The starting design is a 63-residue helical minibinder against an anti-anti-sigma factor from Aeromonas.

Target sequence, possibly one domain of the protein: MESMTYTLNDIQVVVLENEFDAMAVSELRPLFETLSTHPGDILADISDVHFIDSSGIGALVFLYKRLIMNGHQMALVCGPGQPHDLLEMLHIDRVIPCHESLKAYMRSRGMMAAAS

Starting binder: MSEAFRRLSPARRARVRAIRDHLFELLRSDDESTLSESGFARLLGRFLEELRAEVEREEREEQ

Backbone model:
């Protein structure tokens, strides 16, 4: 699985694609360990993920826990689809902020036109 | 709440509720000693398997 990271101001963005399952979690473990110690907020963009299983959910939840423990925030970008339905059913969206798009996230942080 | 959740038997609803309660405890806990990431994934995996099976059974009964 390929992943992409980039920085948006002080926010580290990680972009996940396709399937975020046990195999993907195993391949991305070094990245997630690095993210868990990031000295700032994290945005996990899963808008291009069409399937997530319990391993993927676990990886996101535990990353969130580590960031909160370090005094940082984590949010998700998640459009319509299986991952959104699963997060909603598990009430994870009530704890980890979920946004329908990167633009919606940026708007919630006051980063749109002012950041240009 | 999910419509599928409301249609489960009382015993199964209680089990699903217990698993979801463990998830909330994990999300609020500062203590890693209660449940590891792999333990959480396994617990959640069982929950999802049970929910899927119950939904499939109810769909058959609705025909």
């Amino acid at each position: 699985m390929e992943s992409m990271t980039y920085t948006l101001n002080d926010i580290q963005v990680v972009v996940l694609e396709n399937e975020f399952d046990a195999m993907a979690v195993s391949e991305l473990r070094p990245l997630f360990e690095t993210l868990s110690t990031h000295p700032g907020d994290i945005l996990a963009d899963i808008s291009d993920v069409h399937f997530i299983d319990s391993s993927g959910i676990g990886a996101l939840v535990f990353l969130y826990k580590r960031l909160i423990m370090n005094g940082h925030q984590m949010a998700l970008v998640c459009g319509p689809g299986q991952p959104h339905d699963l997060l909603e059913m598990l009430h994870i969206d009530r704890v980890i902020p979920c946004h329908e798009s990167l633009k919606a996230y940026m708007r919630s942080r006051g980063m749109m036109a002012a950041a240009s | 709440m999910s419509e599928a959740f409301r249609r489960l038997s009382p015993a199964r609803r209680a089990r699903v509720r217990a698993i979801r309660d463990h998830l909330f405890e994990l999300l609020r806990s500062d203590d890693e000693s209660t449940l590891s990431e792999s333990g959480f994934a396994r617990l959640l995996g069982r929950f999802l398997e049970e929910l899927r099976a119950e939904v499939e059974r109810e769909e058959r009964e609705e025909q």

The binder sits on the target through its second and third helices. On helix 2, R20, L23 and F24 meet target H91, I92 and V95, while L26 and L27 lie against the target helix bearing V61, F62, Y64 and K65. On helix 3, E37, F40, A41 and L44 cover the target from S54 to F62, and E37 also pairs with target R29. All structures and outcomes here come from computational predictions of the interface, not from measurements. Every mutation is in the binder and is made on the best design so far.

## Mutant 1: E37L+F47M

E37 forms a salt bridge with target R29, rests against G58 and F62, and hydrogen bonds to the backbone of A59. Binder F47 only grazes target M89. Should the binder carry E37L+F47M, its predicted affinity falls sharply.

The mutant has no reliable placement on the target. Leucine cannot make the polar contacts of glutamate, which may contribute, but the two mutations cannot be judged separately.

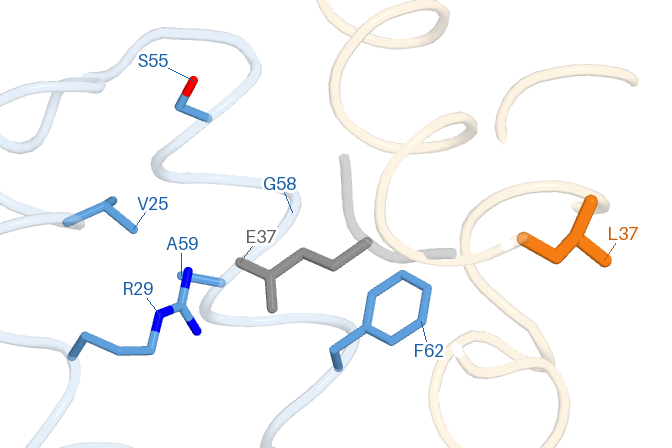
E37L overlaid on the earlier pose, with the old side chain gray, the new one orange, and target residues including R29, A59 and F62 blue. The close-ups each come from a single predicted structure, whose polar contacts are dashed; the text follows the consensus of the predictions, so the two can differ.

## Mutant 2: E37Q+L48R

Here the glutamate paired with target R29 becomes a neutral amide, and L48, which brushes target L86 and M89, becomes arginine. The modeled pair appears to impair binding severely.

Again no dependable bound arrangement emerges. Glutamine gives up the salt bridge, and arginine brings a charge near hydrophobic side chains, so either could be responsible.

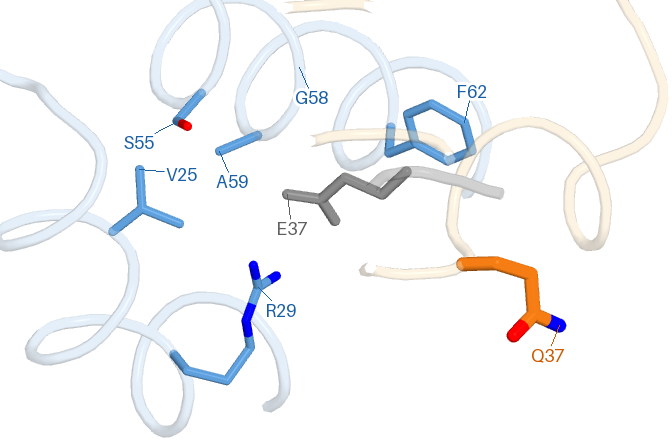
E37Q overlaid on the earlier pose, near target R29, G58, A59 and F62.

## Mutant 3: L44F

L44 on helix 3 sits against target S54, I57 and L90. With L44F, this is likely a poorer binder than the starting design, which remains the best design so far.

The placement is too uncertain to show new contacts. The larger, stiffer ring may not suit this spot as the starting binder sits.

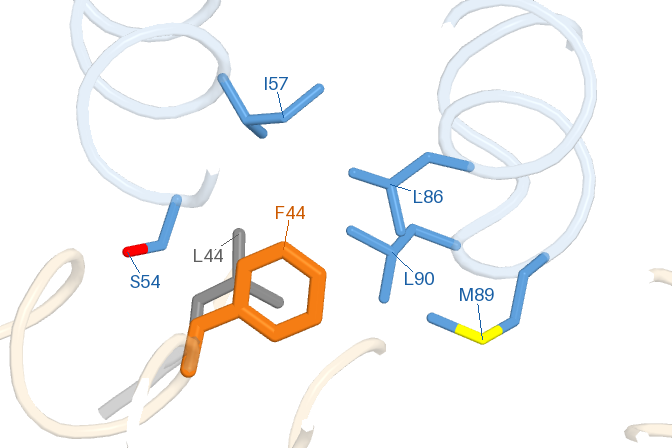
L44F with target S54, I57, L86, M89 and L90.

## Mutant 4: E37F

This mutation puts an aromatic ring in place of the glutamate that contacts target R29, G58, A59 and F62. Within the binder, E37F increases predicted affinity, and it is carried forward.

F37 lies against target V61, F62 and K65. The binder's neighboring loop gains hydrogen bonds, from S29 and D31 to target K65 and from E32 to target R66, the latter two involving backbone. In exchange, binder L26 and F40 leave target F62, and binder L27 leaves target V95. The salt bridge is evidently dispensable, and a broad nonpolar ring probably suits this largely hydrophobic face better. Leucine and glutamine at 37 each came with a second mutation, so neither offers a clean comparison.

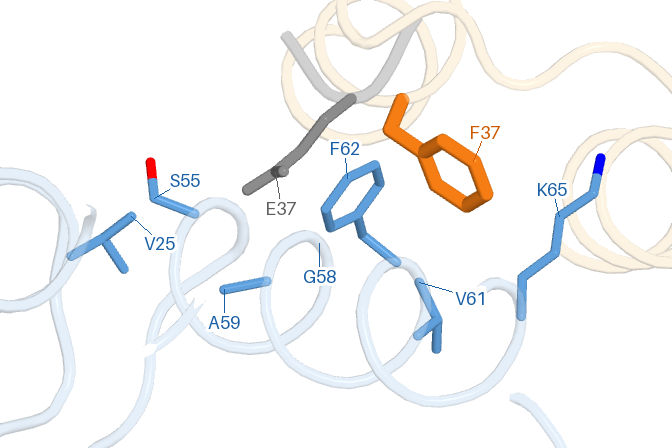
E37F among target residues including V61, F62 and K65.

## Mutant 5: R20Q+F37E

R20 on helix 2 leans on target L90 and H91, and F37, returned here to glutamate, touches target V61, F62 and K65. Should the binder carry R20Q+F37E, its affinity is expected to drop steeply.

E37 recovers its original contacts. Q20 keeps the arginine's neighbors and adds hydrogen bonds to target H91 and the M89 backbone. However, binder F24 loses target V95, and the hydrogen bonds from binder S29 to target K65 and binder E32 to target R66 disappear. Undoing E37F plausibly explains part of the loss, while the share due to R20Q is unknown.

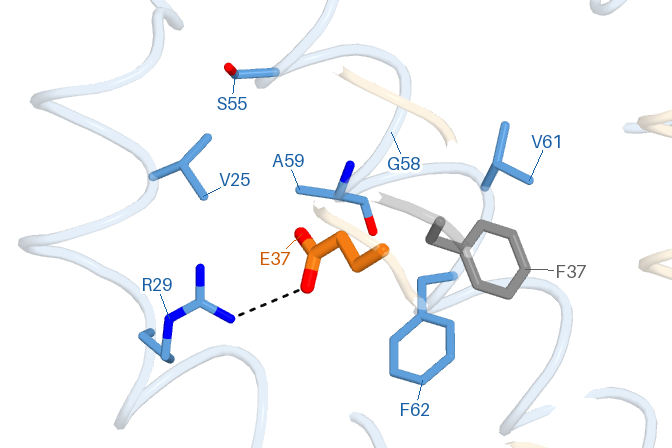
F37E beside target residues including R29, A59, V61 and F62.

## Mutant 6: R20Q+L23A

Both positions are on helix 2, where R20 contacts target L90 and H91, and L23 contacts target V61 and I92. What is modeled in this case is R20Q+L23A, and it appears to weaken binding greatly.

The binder finds no convincing position. Alanine removes most of a side chain spanning two hydrophobic target residues and could leave a cavity, although R20Q may also contribute.

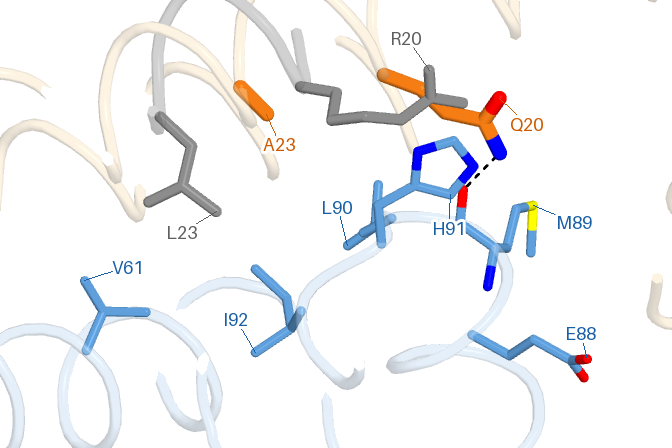
R20Q+L23A with target residues including V61, L90, H91 and I92.

## Mutant 7: F5D

In the best design so far, F5 on helix 1 rests on target M89. F5D likely makes a far poorer binder.

D5 keeps no consistent contact with the target. A short, charged side chain is probably a poor substitute for a ring lying against methionine.

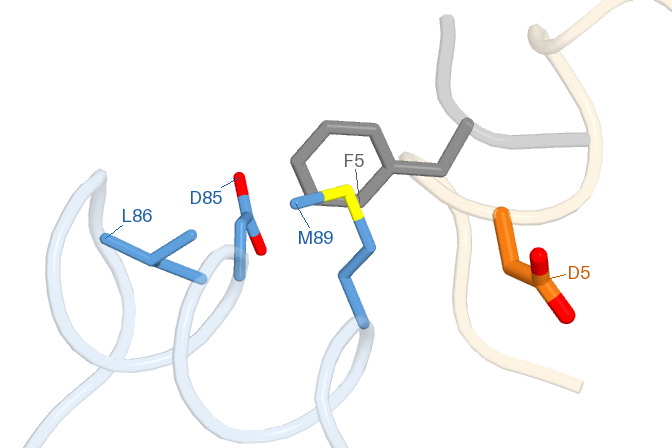
F5D with target D85, L86 and M89.

## Mutant 8: F5G

The same ring on target M89 is now removed without adding a charge. F5G decreases the binder's computed affinity by a wide margin.

No trustworthy pose results. Since both aspartate and glycine do badly, loss of the phenylalanine is the simplest shared explanation. Both are also weak helix formers, so helix 1 itself may suffer.

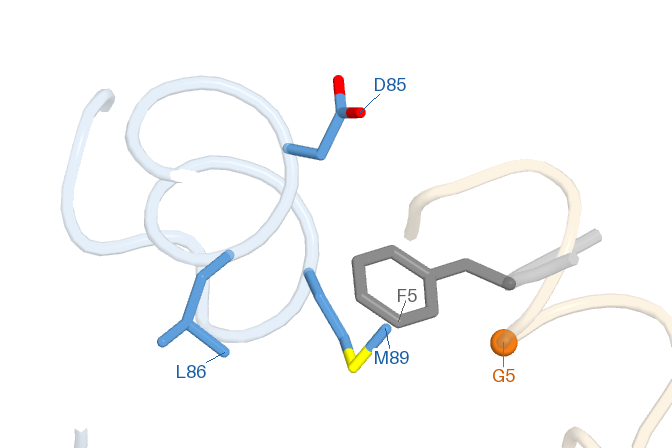
F5G with target D85, L86 and M89.

## Mutant 9: M1I

The N-terminal M1 lies against target D85 and makes a backbone hydrogen bond to it. With M1I, the binder's affinity is predicted to fall a long way.

The binder shifts, bringing I1 and S2 against target M89. Binder R20 gains a hydrogen bond to that residue's backbone, and binder L35 reaches target K65. Meanwhile, binder L23 loses target V61 and I92, and binder L26 loses its backbone bond to target K65. The new contacts apparently do not repay what helix 2 gives up.

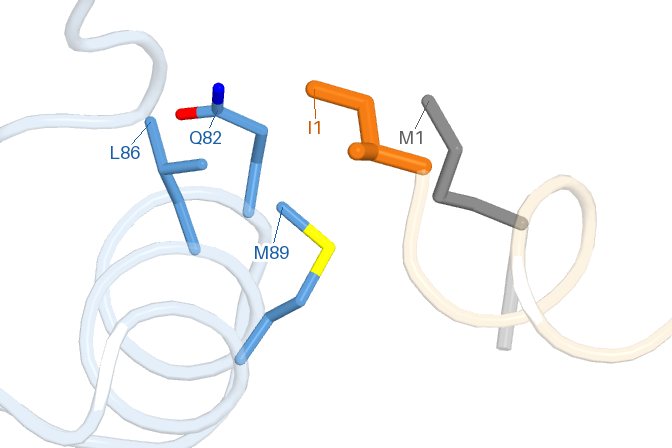
M1I, with the old binder overlaid on the new pose, near target Q82, L86 and M89.

## Mutant 10: D30H

D30, in the loop between helices 2 and 3, makes only glancing contact with target K65 and M69. As modeled, D30H appears to impair binding heavily.

The bound position becomes uncertain, which such slight contacts do not explain. The aspartate might help shape the loop or complement the nearby positive charge.

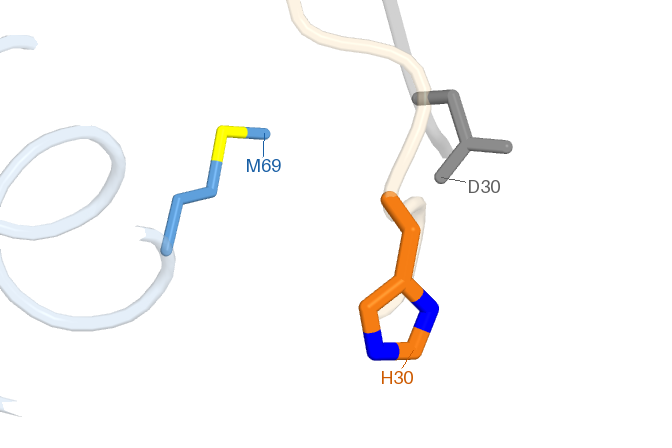
D30H beside target M69.

## Mutant 11: A41M+L44F

On helix 3, A41 touches target S54 and makes a backbone hydrogen bond to it, while L44 contacts target S54, I57 and L90. A41M+L44F is predicted to give a far better binder than the best design so far, and both mutations are kept alongside E37F.

The binder settles into a shifted pose, with M41 across target S55, G58 and A59, and F44 on target S54 and G58. Binder I19 gains target L90, binder F24 gains target I92, and binder T34 hydrogen bonds to target K65. Binder L23 lets go of target I92, and the bonds that binder S29 and D31 gained to target K65 are lost.

Serine, glycine and alanine leave the target surface low here, so larger side chains can plausibly fill the space above them. L44F alone hurt the starting design, so its effect may depend on M41, F37 or the new pose. A41M is untested alone, and the gain belongs to the pair.

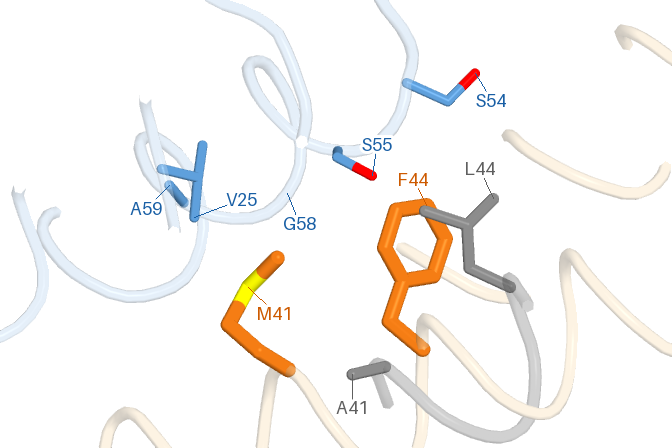
A41M+L44F, with the old binder overlaid on the new pose, near target V25, S54, S55, G58 and A59.

## Mutant 12: S2T

S2, near the binder's N terminus, touches target E88. S2T leaves predicted affinity essentially unaltered and is not kept.

T2 touches the same residue. Threonine retains the hydroxyl, and its extra methyl seems to add little at this edge of the interface.

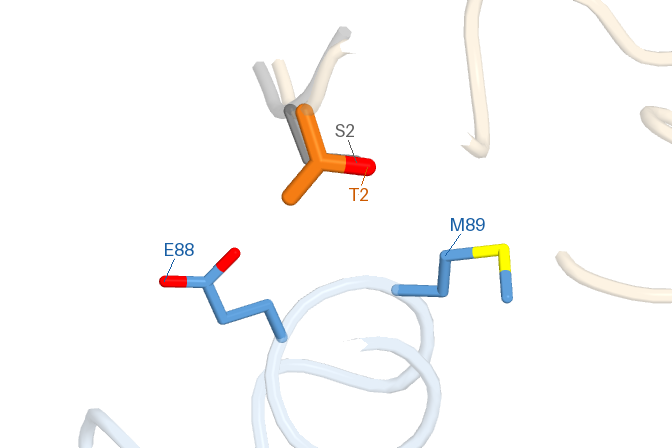
S2T with target E88 and M89.

## Mutant 13: E32T

In the current pose, loop residue E32 has no lasting contact with the target. Should the binder carry E32T, its computed affinity falls markedly.

The mutant cannot be placed with confidence, and direct contacts offer no explanation. A beta-branched residue may disturb the loop, or the negative charge may matter near target K65 and R66.

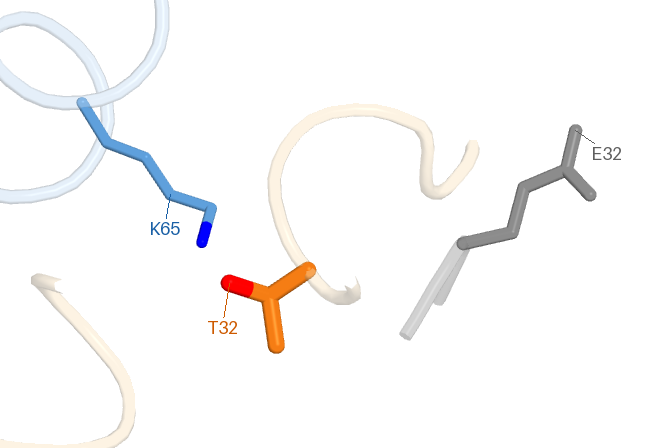
E32T overlaid on the earlier pose, near target K65.

## Mutant 14: L26F+R42E

L26 on helix 2 makes a backbone hydrogen bond to target K65, whereas R42 on helix 3 has no regular partner on the target. Modeled together, L26F+R42E appears to damage binding badly.

There is no well-defined complex to inspect. Phenylalanine could make the same backbone bond, so crowding or altered charge within the binder is a possible cause, with neither mutation singled out.

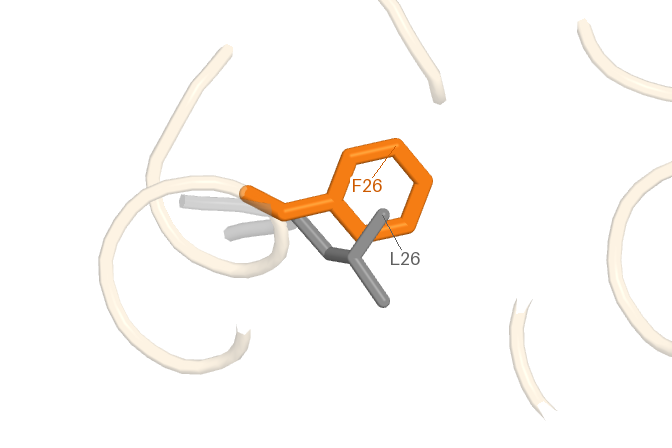
L26F overlaid on the earlier pose, with no target residue close enough to draw.

## Mutant 15: S36Y

S36 sits just before helix 3 and skims target F62. With S36Y, this is likely a much weaker binder than the best design so far.

Y36 still only skims target F62, and the hydrogen bond from binder T34 to target K65 is lost. Serine often caps the start of a helix, so tyrosine may unsettle this junction without adding useful packing.

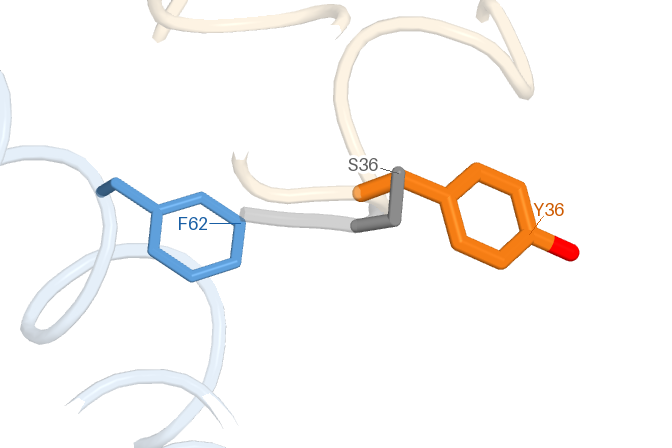
S36Y beside target F62.

## Mutant 16: I19V

I19 on helix 2 rests against target L90. Within the binder, I19V makes about no difference to expected affinity, and isoleucine stays.

V19 still reaches target L90, suggesting that a slightly smaller hydrophobic side chain is enough here.

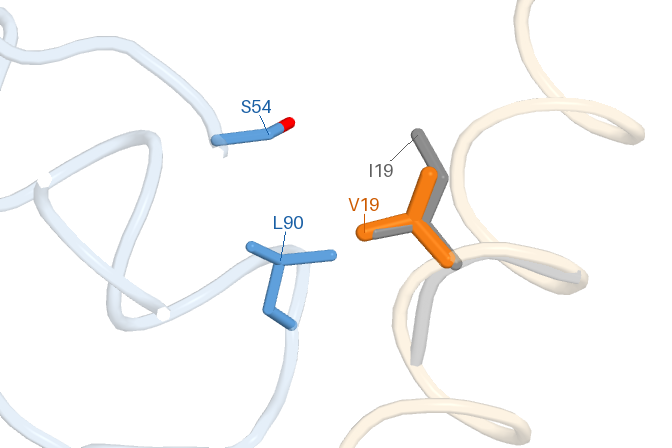
I19V with target S54 and L90.

## What the predictions favor

The best design overall is mutant 11, which carries E37F+A41M+L44F. It has a confidently modeled interface and is predicted to bind far better than the start.

Final binder: MSEAFRRLSPARRARVRAIRDHLFELLRSDDESTLSFSGFMRLFGRFLEELRAEVEREEREEQ

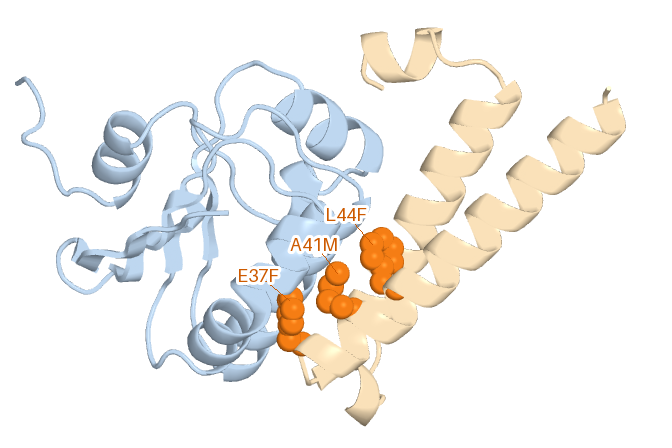
The whole final complex, with the target pale blue, the binder pale orange and the side chains of E37F+A41M+L44F as orange spheres.

The predictions favor large nonpolar side chains along helix 3. In the final pose, binder F37 lies among target V25, R29, F32, A59 and F62, and binder F40 covers target G58, V61, F62 and K65. Binder M41 and F44, favored as a pair, cover the small target residues S54, S55, G58 and A59.

Helix 2 supplies a second, mostly hydrophobic strip. Binder I19 and R20 meet target L90, with valine also tolerated at 19. Binder L23 and L27 meet target V61, and binder F24 meets target H91, I92 and V95. On helix 1, the predictions favor keeping the F5 ring against target M89, while position 2 accepts serine or threonine.

The binder's loop between helices 2 and 3 hydrogen bonds to target K65 and R66 and appears sensitive, since D30H, E32T and S36Y each carry a large predicted cost despite little direct contact. The predictions argue against those loop mutations, against M1I or stripping the ring from position 5, and against assuming that a residue is free to change because it hardly touches the target.